# Reading a Nanobody Interface on an L7Ae/L30e-Family Protein

The target is an L7Ae/L30e/S12e/Gadd45 family ribosomal protein from Bacillota.

Target sequence: MVNKIYSMIGIANRAGYLKVGETACVNAIKKNKAKIVLIADDASFNTKKKFVNMCNSKNIAFKIFGKKDEIGYSIGKSSISILAVCNNEFLNGFLKLFDGVSPENN

Starting nanobody, the first reference: QVQLQESGGGLVQAGGSLRLSCAASGSNFPFYPVGWYRQAPGKEREFVATIVFTGRTNYADSVKGRFTISRDNAKNTVYLQMNSLKPEDTAVYYCAVNSLYLPGDRGGPDYWGQGTQVTVSS

Predicted complex (target, then binder):
Amino acid sequence: MVNKIYSMIGIANRAGYLKVGETACVNAIKKNKAKIVLIADDASFNTKKKFVNMCNSKNIAFKIFGKKDEIGYSIGKSSISILAVCNNEFLNGFLKLFDGVSPENN
Amino acid sequence: QVQLQESGGGLVQAGGSLRLSCAASGSNFPFYPVGWYRQAPGKEREFVATIVFTGRTNYADSVKGRFTISRDNAKNTVYLQMNSLKPEDTAVYYCAVNSLYLPGDRGGPDYWGQGTQVTVSS
Repeated sequence: MVNKIYSMIGIANRAGYLKVGETACVNAIKKNKAKIVLIADDASFNTKKKFVNMCNSKNIAFKIFGKKDEIGYSIGKSSISILAVCNNEFLNGFLKLFDGVSPENN
Repeated sequence: QVQLQESGGGLVQAGGSLRLSCAASGSNFPFYPVGWYRQAPGKEREFVATIVFTGRTNYADSVKGRFTISRDNAKNTVYLQMNSLKPEDTAVYYCAVNSLYLPGDRGGPDYWGQGTQVTVSS
């Protein structure tokens, strides 16, 4: 299941539907392009605070998930703390995968 | 991963007050929406109140004006102050976290506490 999430990140990136890194994600959120923001578990407290505040203010979905190095690896980069998914079909795909990693669903 | 433990339940007469606490573990707890839910015998679990990271709150109509949700992120704790209690408030109260934030409260909680009994006598 976790491998499927990282794989979908890679697919969304190749399809041109990811904004990667702080500056690009801020812009995607401000322009209402971001459908869901993915925040690494090991992102800094300040990064989490910033993006959680922005998502709450703009009523945009977010998930704190994964590790910076694994997220980066899935898109050919070394370390990525923050992504914005900017496509509704990919949003629905991610929601389905996250539902499957709930602690109530082994 | 989040572990939740409720406390503060008990027996109280109608018109009285109780304060429930939800102590949480996990470094990401402050960022998640936290809610209180309740389940009376023979009924489905129902929404009571939520609070998000920014402090914005939402309440079920049946408790507005009587219950107040708040949080202390330094203590990793969320509270439910329950005033003007009525016999229909009798239930097991659960603290719950939704680690996936969705606009419009479309998602359900994915971490639940064990629950604490509140009994309001007439």

Everything said here about structure and binding comes from computed predictions, not from measurement.

## CDR2 beside Asn53 and Asn56

The first step put glutamine in place of Thr54, a CDR2 residue of the binder (numbered, like all residues here, sequentially along its chain). Thr54 packed against the target's Asn56 and made no hydrogen bond there. After this edit, the binder was predicted to bind more tightly, and Gln54 entered the reference. The new residue still packed against Asn56 and also hydrogen-bonded to it through its backbone. Elsewhere, the backbone of the binder's Gly104 gained a hydrogen bond to the target's Asn59, while Leu100 lost its packing on Phe98. A longer, polar side chain probably suits the polar surface around Asn56 better than threonine does.

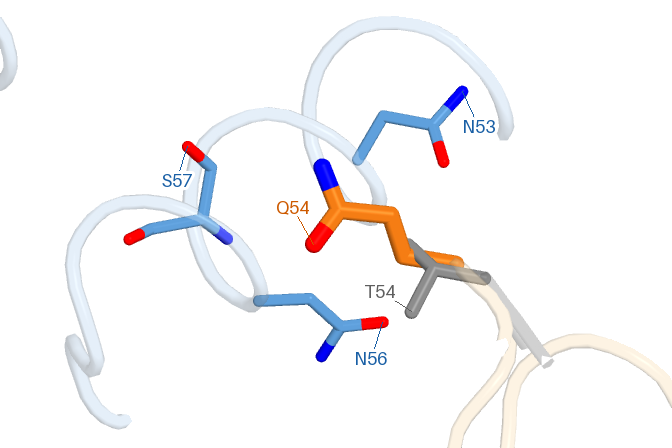
Glutamine (orange) in place of Thr54 (gray), with the target's Asn53, Asn56 and Ser57 in blue. In every panel, a dashed line is a polar contact in that particular model; a bond that most other predictions lack is treated as absent in the text.

The next step tried arginine in place of Phe53, the neighboring CDR2 residue, whose ring lay against the target's Lys49, Val52 and Asn53. Binding to the target held about steady, per the model, so the reference kept Phe53. Arg53 still packed on Lys49 and Val52 but no longer on Asn53, and it brought a positive charge close to that of Lys49. Leu100 regained its packing on Phe98. Repulsion between the like charges may have offset whatever the longer side chain offered.

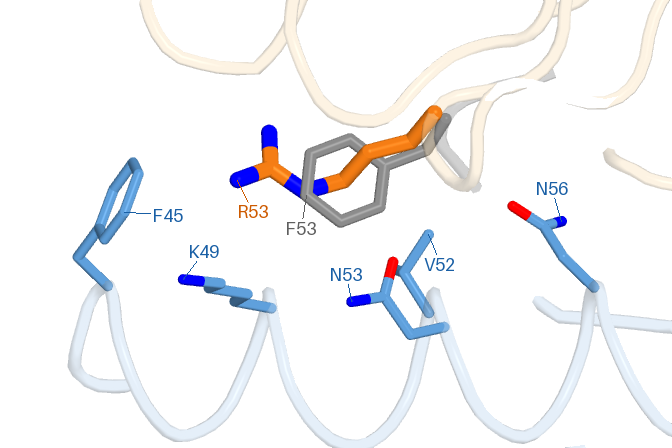
Arginine in place of Phe53, with the target's Phe45, Lys49, Val52, Asn53 and Asn56.

## CDR1 and CDR3 around Ile64 and Lys63

Attention then moved to CDR1, with methionine in place of Phe31. The phenylalanine sat among the target's Phe45, Lys48, Lys49, Val52 and Ile64, a largely nonpolar patch edged by two lysines. With this edit introduced, binding to the target was expected to weaken, and Phe31 stayed in the reference. The model did not place the altered complex with confidence, so its individual contacts cannot be read. Methionine is nonpolar too, but it lacks the flat aromatic face, which may be what this patch rewards.

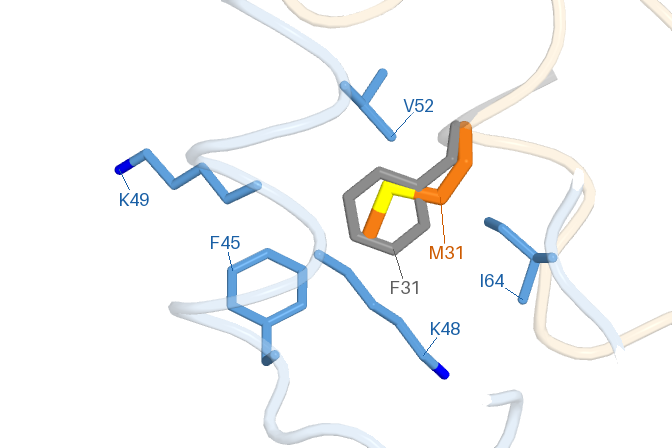
Methionine in place of Phe31, with the target's Phe45, Lys48, Lys49, Val52 and Ile64.

The following step placed proline at Gly108, a CDR3 position with no steady contact to the target. Proline in place of Gly108 strengthened the predicted binding to the target, and it was carried forward. Pro108 made no steady contact either; the gains lay elsewhere. The side chain of Tyr32 now hydrogen-bonded to the backbone of the target's Ile64, the backbone of Ser99 to Lys63, and Tyr101 packed on Asn56. Proline is much stiffer than glycine, so it may have helped hold CDR3 in a favorable shape, though the contacts do not prove this.

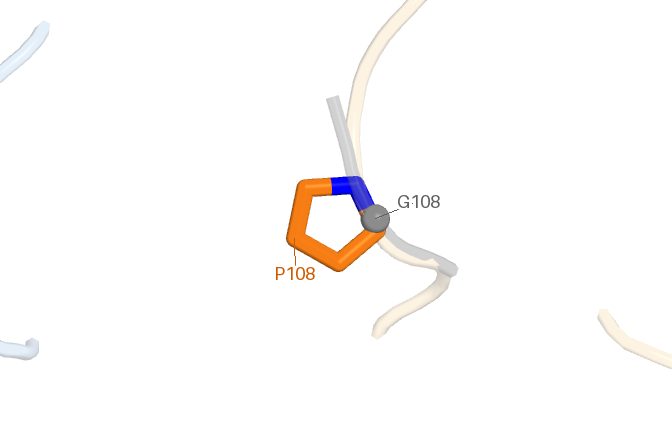
Proline in place of Gly108; no target residue is close enough to be drawn.

Phe31 was edited again, this time to alanine, with the same five target residues around the original ring. Following alanine in place of Phe31, the modeled binder–target complex showed severely impaired binding, and the reference was unchanged. Again no trustworthy arrangement of the complex emerged. Alanine removes nearly all of the nonpolar surface that the ring supplied, a likely reason for so large a predicted loss.

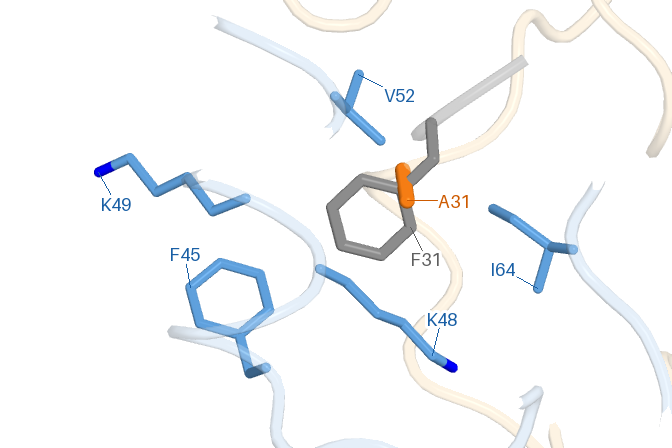
Alanine in place of Phe31, with the target's Phe45, Lys48, Lys49, Val52 and Ile64.

Next came leucine in place of Ser99 in CDR3. Ser99 hydrogen-bonded to the target's Lys63 through both its backbone and its side chain. After this edit, the binder was predicted to bind far more loosely, and Ser99 was retained. Leu99 kept the backbone hydrogen bond, but its side chain cannot form one. Gln54 also lost its contacts with Asn56 and Ser57, gaining a hydrogen bond to Asn53 instead. The missing side-chain bond may have contributed, but it seems a small cause for so large a predicted drop.

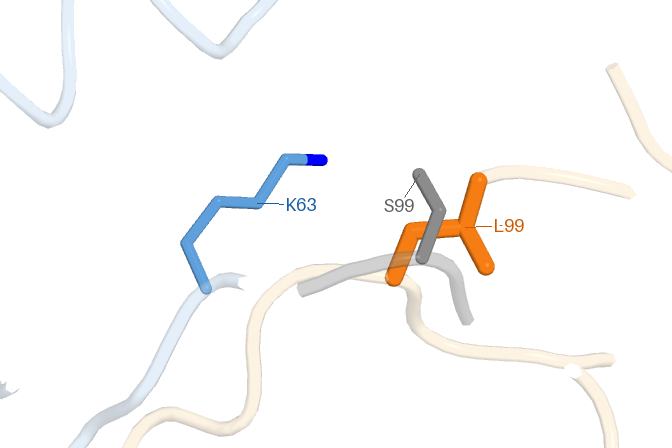
Leucine in place of Ser99, with the target's Lys63.

Phenylalanine was then tried in place of Asn28 in CDR1. The asparagine hydrogen-bonded to the target's Asp41 and Lys48 and packed on Ile64. Binding to the target dropped, per the model, and Asn28 remained. Phe28 made no steady contact with the target. Its side chain cannot hydrogen-bond, which probably makes it a poor partner for two charged residues.

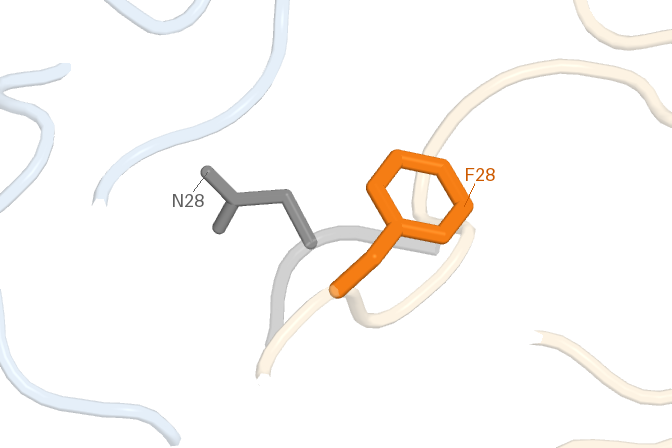
Phenylalanine in place of Asn28, with the old binder laid onto the new pose; no target residue is close enough to be drawn.

In CDR3, asparagine took the place of Pro103, which packed on the target's Asn59 and Ala61. With this edit introduced, binding to the target was expected to weaken, so the reference kept its proline. Asn103 had no steady contact. Tyr101 shifted to pack on Cys55 and hydrogen-bond to the backbone of Asn56, and Leu100 formed a backbone-to-backbone hydrogen bond with Phe62. Against these gains, Tyr32 lost its bond to Ile64, Ser99 its backbone bond to Lys63, and Gln54 its packing on Ser57. The polar asparagine probably could not replace proline's nonpolar contact with Ala61.

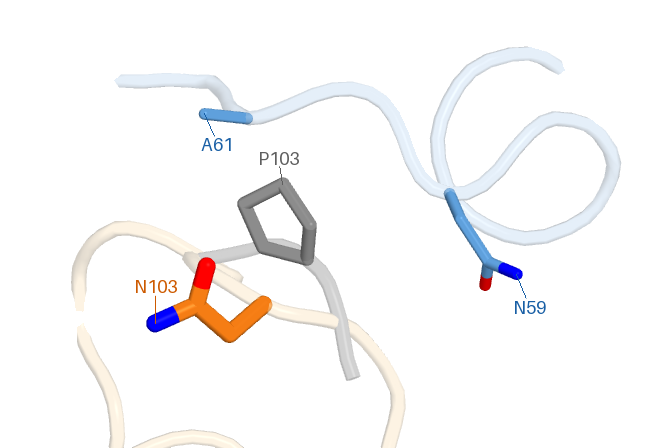
Asparagine in place of Pro103, with the target's Asn59 and Ala61.

The next step combined two edits: methionine in place of Phe31, within its patch of five target residues, and leucine in place of Ser99, bonded twice to Lys63. Together they greatly weakened the predicted binding to the target, and neither was kept. Met31 now packed on Phe45, Lys48, Val52 and Ile64, but not Lys49. Leu99 lost both hydrogen bonds and made only marginal contact with Phe62 and Lys63, and Tyr101 no longer packed on Asn56. Each edit had lowered predicted binding when made alone, so the pair's loss cannot be assigned to one of them.

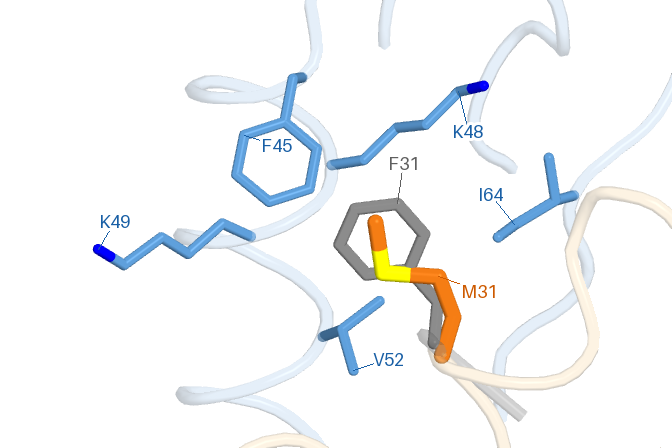
Methionine in place of Phe31, from the step that also changed Ser99, with the target's Phe45, Lys48, Lys49, Val52 and Ile64.

## The tip of CDR3 between Asn56 and Phe62

Tyr101 was the most connected residue of CDR3. It packed on the target's Asn56, Ile60 and Phe62, hydrogen-bonded to Asn59, and paired backbone to backbone with Phe62. Following asparagine in place of Tyr101, the modeled binder–target complex showed severely impaired binding, and the tyrosine stayed. Asn101 kept only packing on Phe62 and a hydrogen bond to Asn56. Tyr32 lost both its contacts with Ile64, and Gln54 its backbone bond to Asn56. Asparagine is polar but has no ring, so it probably could not fill the tyrosine's place.

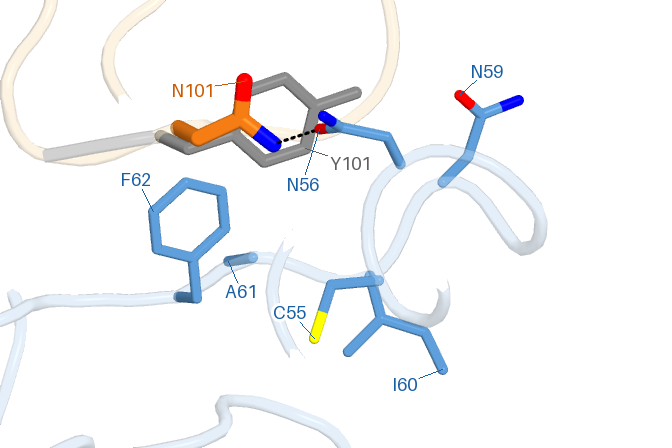
Asparagine in place of Tyr101, with the target's Cys55, Asn56, Asn59, Ile60, Ala61 and Phe62.

Tryptophan in place of Tyr101 tested a larger ring against the same surroundings. After this edit, the binder was predicted to bind far more loosely, and the reference stood. Trp101 packed more widely, on Asn56, Asn59, Ile60, Ala61 and Phe62, and kept the backbone pairing, but the hydrogen bond to Asn59 was gone. Tyr32, Gln54 and Ser99 also lost their hydrogen bonds to Ile64, Asn56 and Lys63. More aromatic surface was evidently not enough in the model; the extra bulk may have disturbed the neighboring contacts.

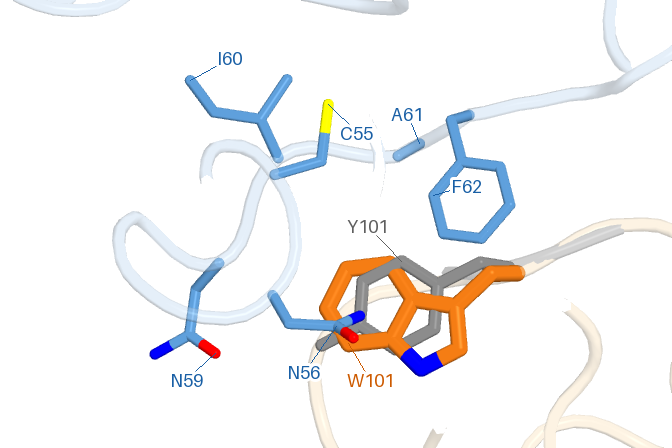
Tryptophan in place of Tyr101, with the target's Cys55, Asn56, Asn59, Ile60, Ala61 and Phe62.

One position along, phenylalanine was tried in place of Leu102, which packed on the target's Leu95. Binding to the target dropped, per the model, and Leu102 was retained. Phe102 still met Leu95 and added Ala61, yet Tyr32 lost its hydrogen bond to the backbone of Ile64. The local contacts do not explain the decline, though the bulkier ring may fit less comfortably.

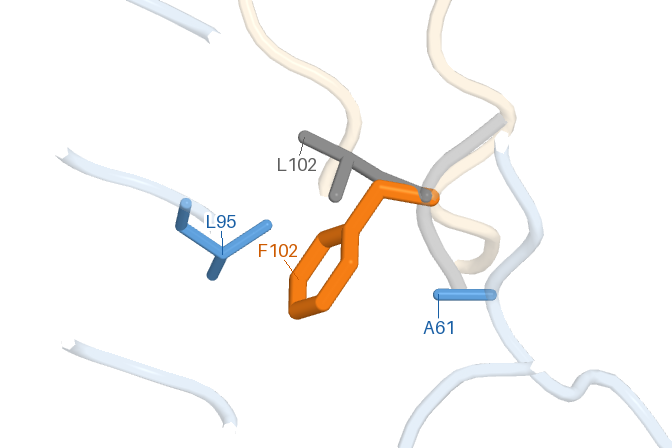
Phenylalanine in place of Leu102, with the target's Ala61 and Leu95.

Back at Tyr101, with its contacts as before, the edit was proline. With this edit introduced, binding to the target was expected to weaken greatly, and it was not adopted. Pro101 packed only on Phe62; the bond to Asn59 and the backbone pairing both vanished, as did Tyr32's bond to Ile64. Proline has neither the aromatic ring nor the hydroxyl of tyrosine, which likely accounts for much of the loss.

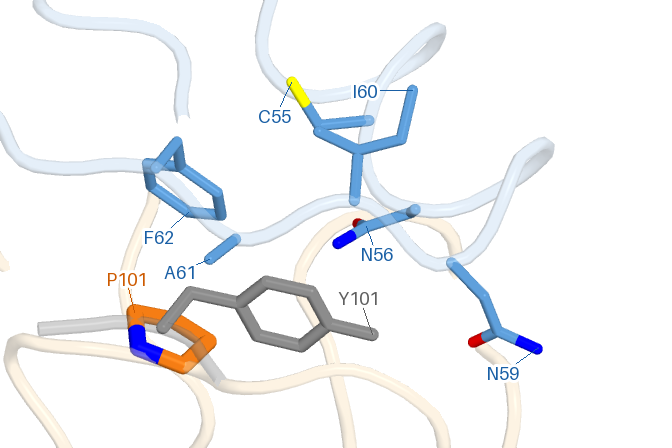
Proline in place of Tyr101, with the target's Cys55, Asn56, Asn59, Ile60, Ala61 and Phe62.

Threonine was the next residue placed at Tyr101, against the same set of contacts. Threonine in place of Tyr101 weakened the predicted binding to the target, and the reference held. Thr101 kept the backbone pairing and packing with Phe62, but lost Asn56, Asn59 and Ile60. Tyr32 and Ser99 lost their hydrogen bonds to Ile64 and Lys63, and Leu102 its packing on Leu95. Threonine has a hydroxyl, but is probably too small to span the tyrosine's contacts.

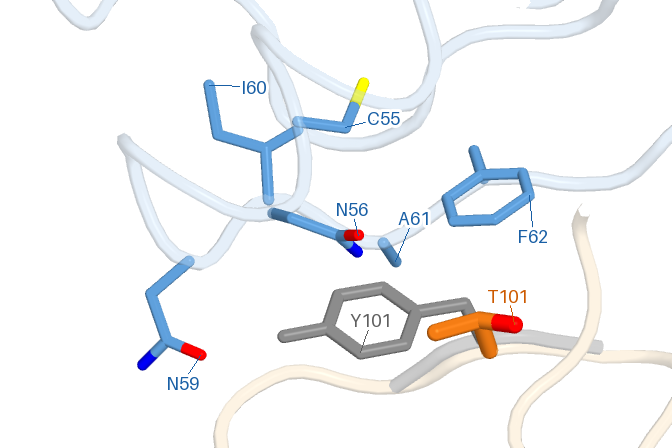
Threonine in place of Tyr101, with the target's Cys55, Asn56, Asn59, Ile60, Ala61 and Phe62.

Another paired step put leucine in place of Phe53, which packed on Lys49, Val52 and Asn53, and phenylalanine in place of Tyr101. Following these edits, the modeled binder–target complex showed severely impaired binding, and both were dropped. Leu53 touched the same three residues as before. Phe101 kept Ile60, Phe62 and the backbone pairing, but lost Asn56 and the hydrogen bond to Asn59; Tyr32 again lost its bond to Ile64. The missing hydroxyl at position 101 is a plausible contributor, but the pairing leaves the shares unsettled.

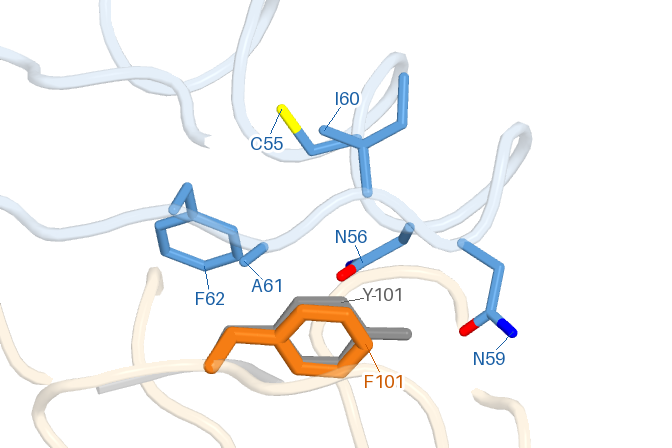
Phenylalanine in place of Tyr101, from the step that also changed Phe53, with the target's Cys55, Asn56, Asn59, Ile60, Ala61 and Phe62.

At the base of the same loop, serine in place of Asn98 was joined to leucine in place of Ser99. Asn98 had no steady contact with the target; Ser99 held Lys63 by backbone and side chain. After these edits, the binder was predicted to bind more tightly, and both were carried forward. Ser98 still touched nothing steadily, and Leu99 kept only the backbone bond to Lys63. Since leucine at 99 had fared badly beside Asn98, the predicted benefit appears to depend on the combination. The contacts do not show why, and serine at 98 was never tried alone.

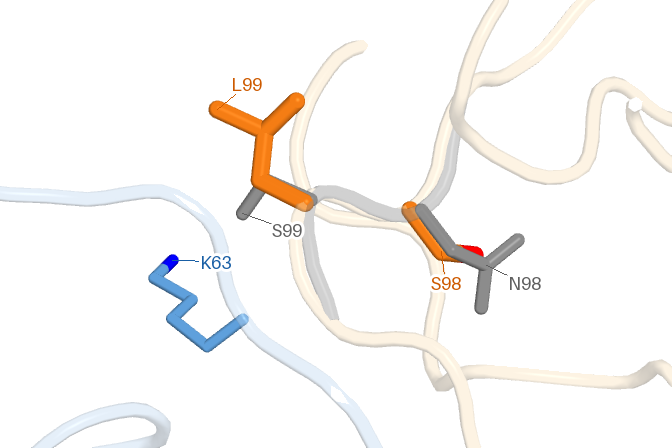
Serine in place of Asn98 and leucine in place of Ser99, with the target's Lys63.

The overall best design was therefore this last reference, carrying Gln54, Ser98, Leu99 and Pro108. It was predicted to bind far better than the starting nanobody, through a confidently modeled interface.

Final nanobody: QVQLQESGGGLVQAGGSLRLSCAASGSNFPFYPVGWYRQAPGKEREFVATIVFQGRTNYADSVKGRFTISRDNAKNTVYLQMNSLKPEDTAVYYCAVSLLYLPGDRGPPDYWGQGTQVTVSS

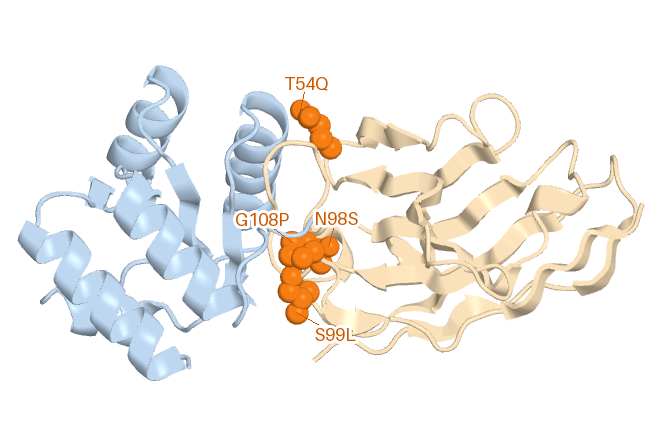
The whole final complex, with the target in pale blue, the binder in pale orange, and the side chains that differ from the start as orange spheres.

## What this target wants from a binder

The predictions favor an aromatic anchor at binder position 31, set among Phe45, Lys48, Lys49, Val52 and Ile64; methionine and alanine both fell short. Beside it, position 28 wants a hydrogen-bonding side chain for Asp41 and Lys48, not a greasy ring.

Position 101 carries the tip of CDR3 and favors tyrosine, which combines a ring with a hydrogen bond to Asn59. Smaller residues and the larger tryptophan all did worse in the model, as did phenylalanine, though only in company with another edit. Nearby, proline at 103 and leucine at 102 were preferred to the polar or bulkier alternatives tried.

In CDR2, glutamine at 54 suits polar Asn56 better than threonine. Position 53 is more tolerant: phenylalanine and arginine were predicted to perform alike, though a positive charge there sits near Lys49.

Positions 98 and 99 are best treated as a pair, since leucine at 99 looked helpful only with serine at 98. Proline at 108 shows that a residue without target contacts can still matter. What to avoid, on these predictions, is trimming the aromatic anchors, burying the hydrogen-bonding spots under nonpolar side chains, or assuming that more contact means tighter binding.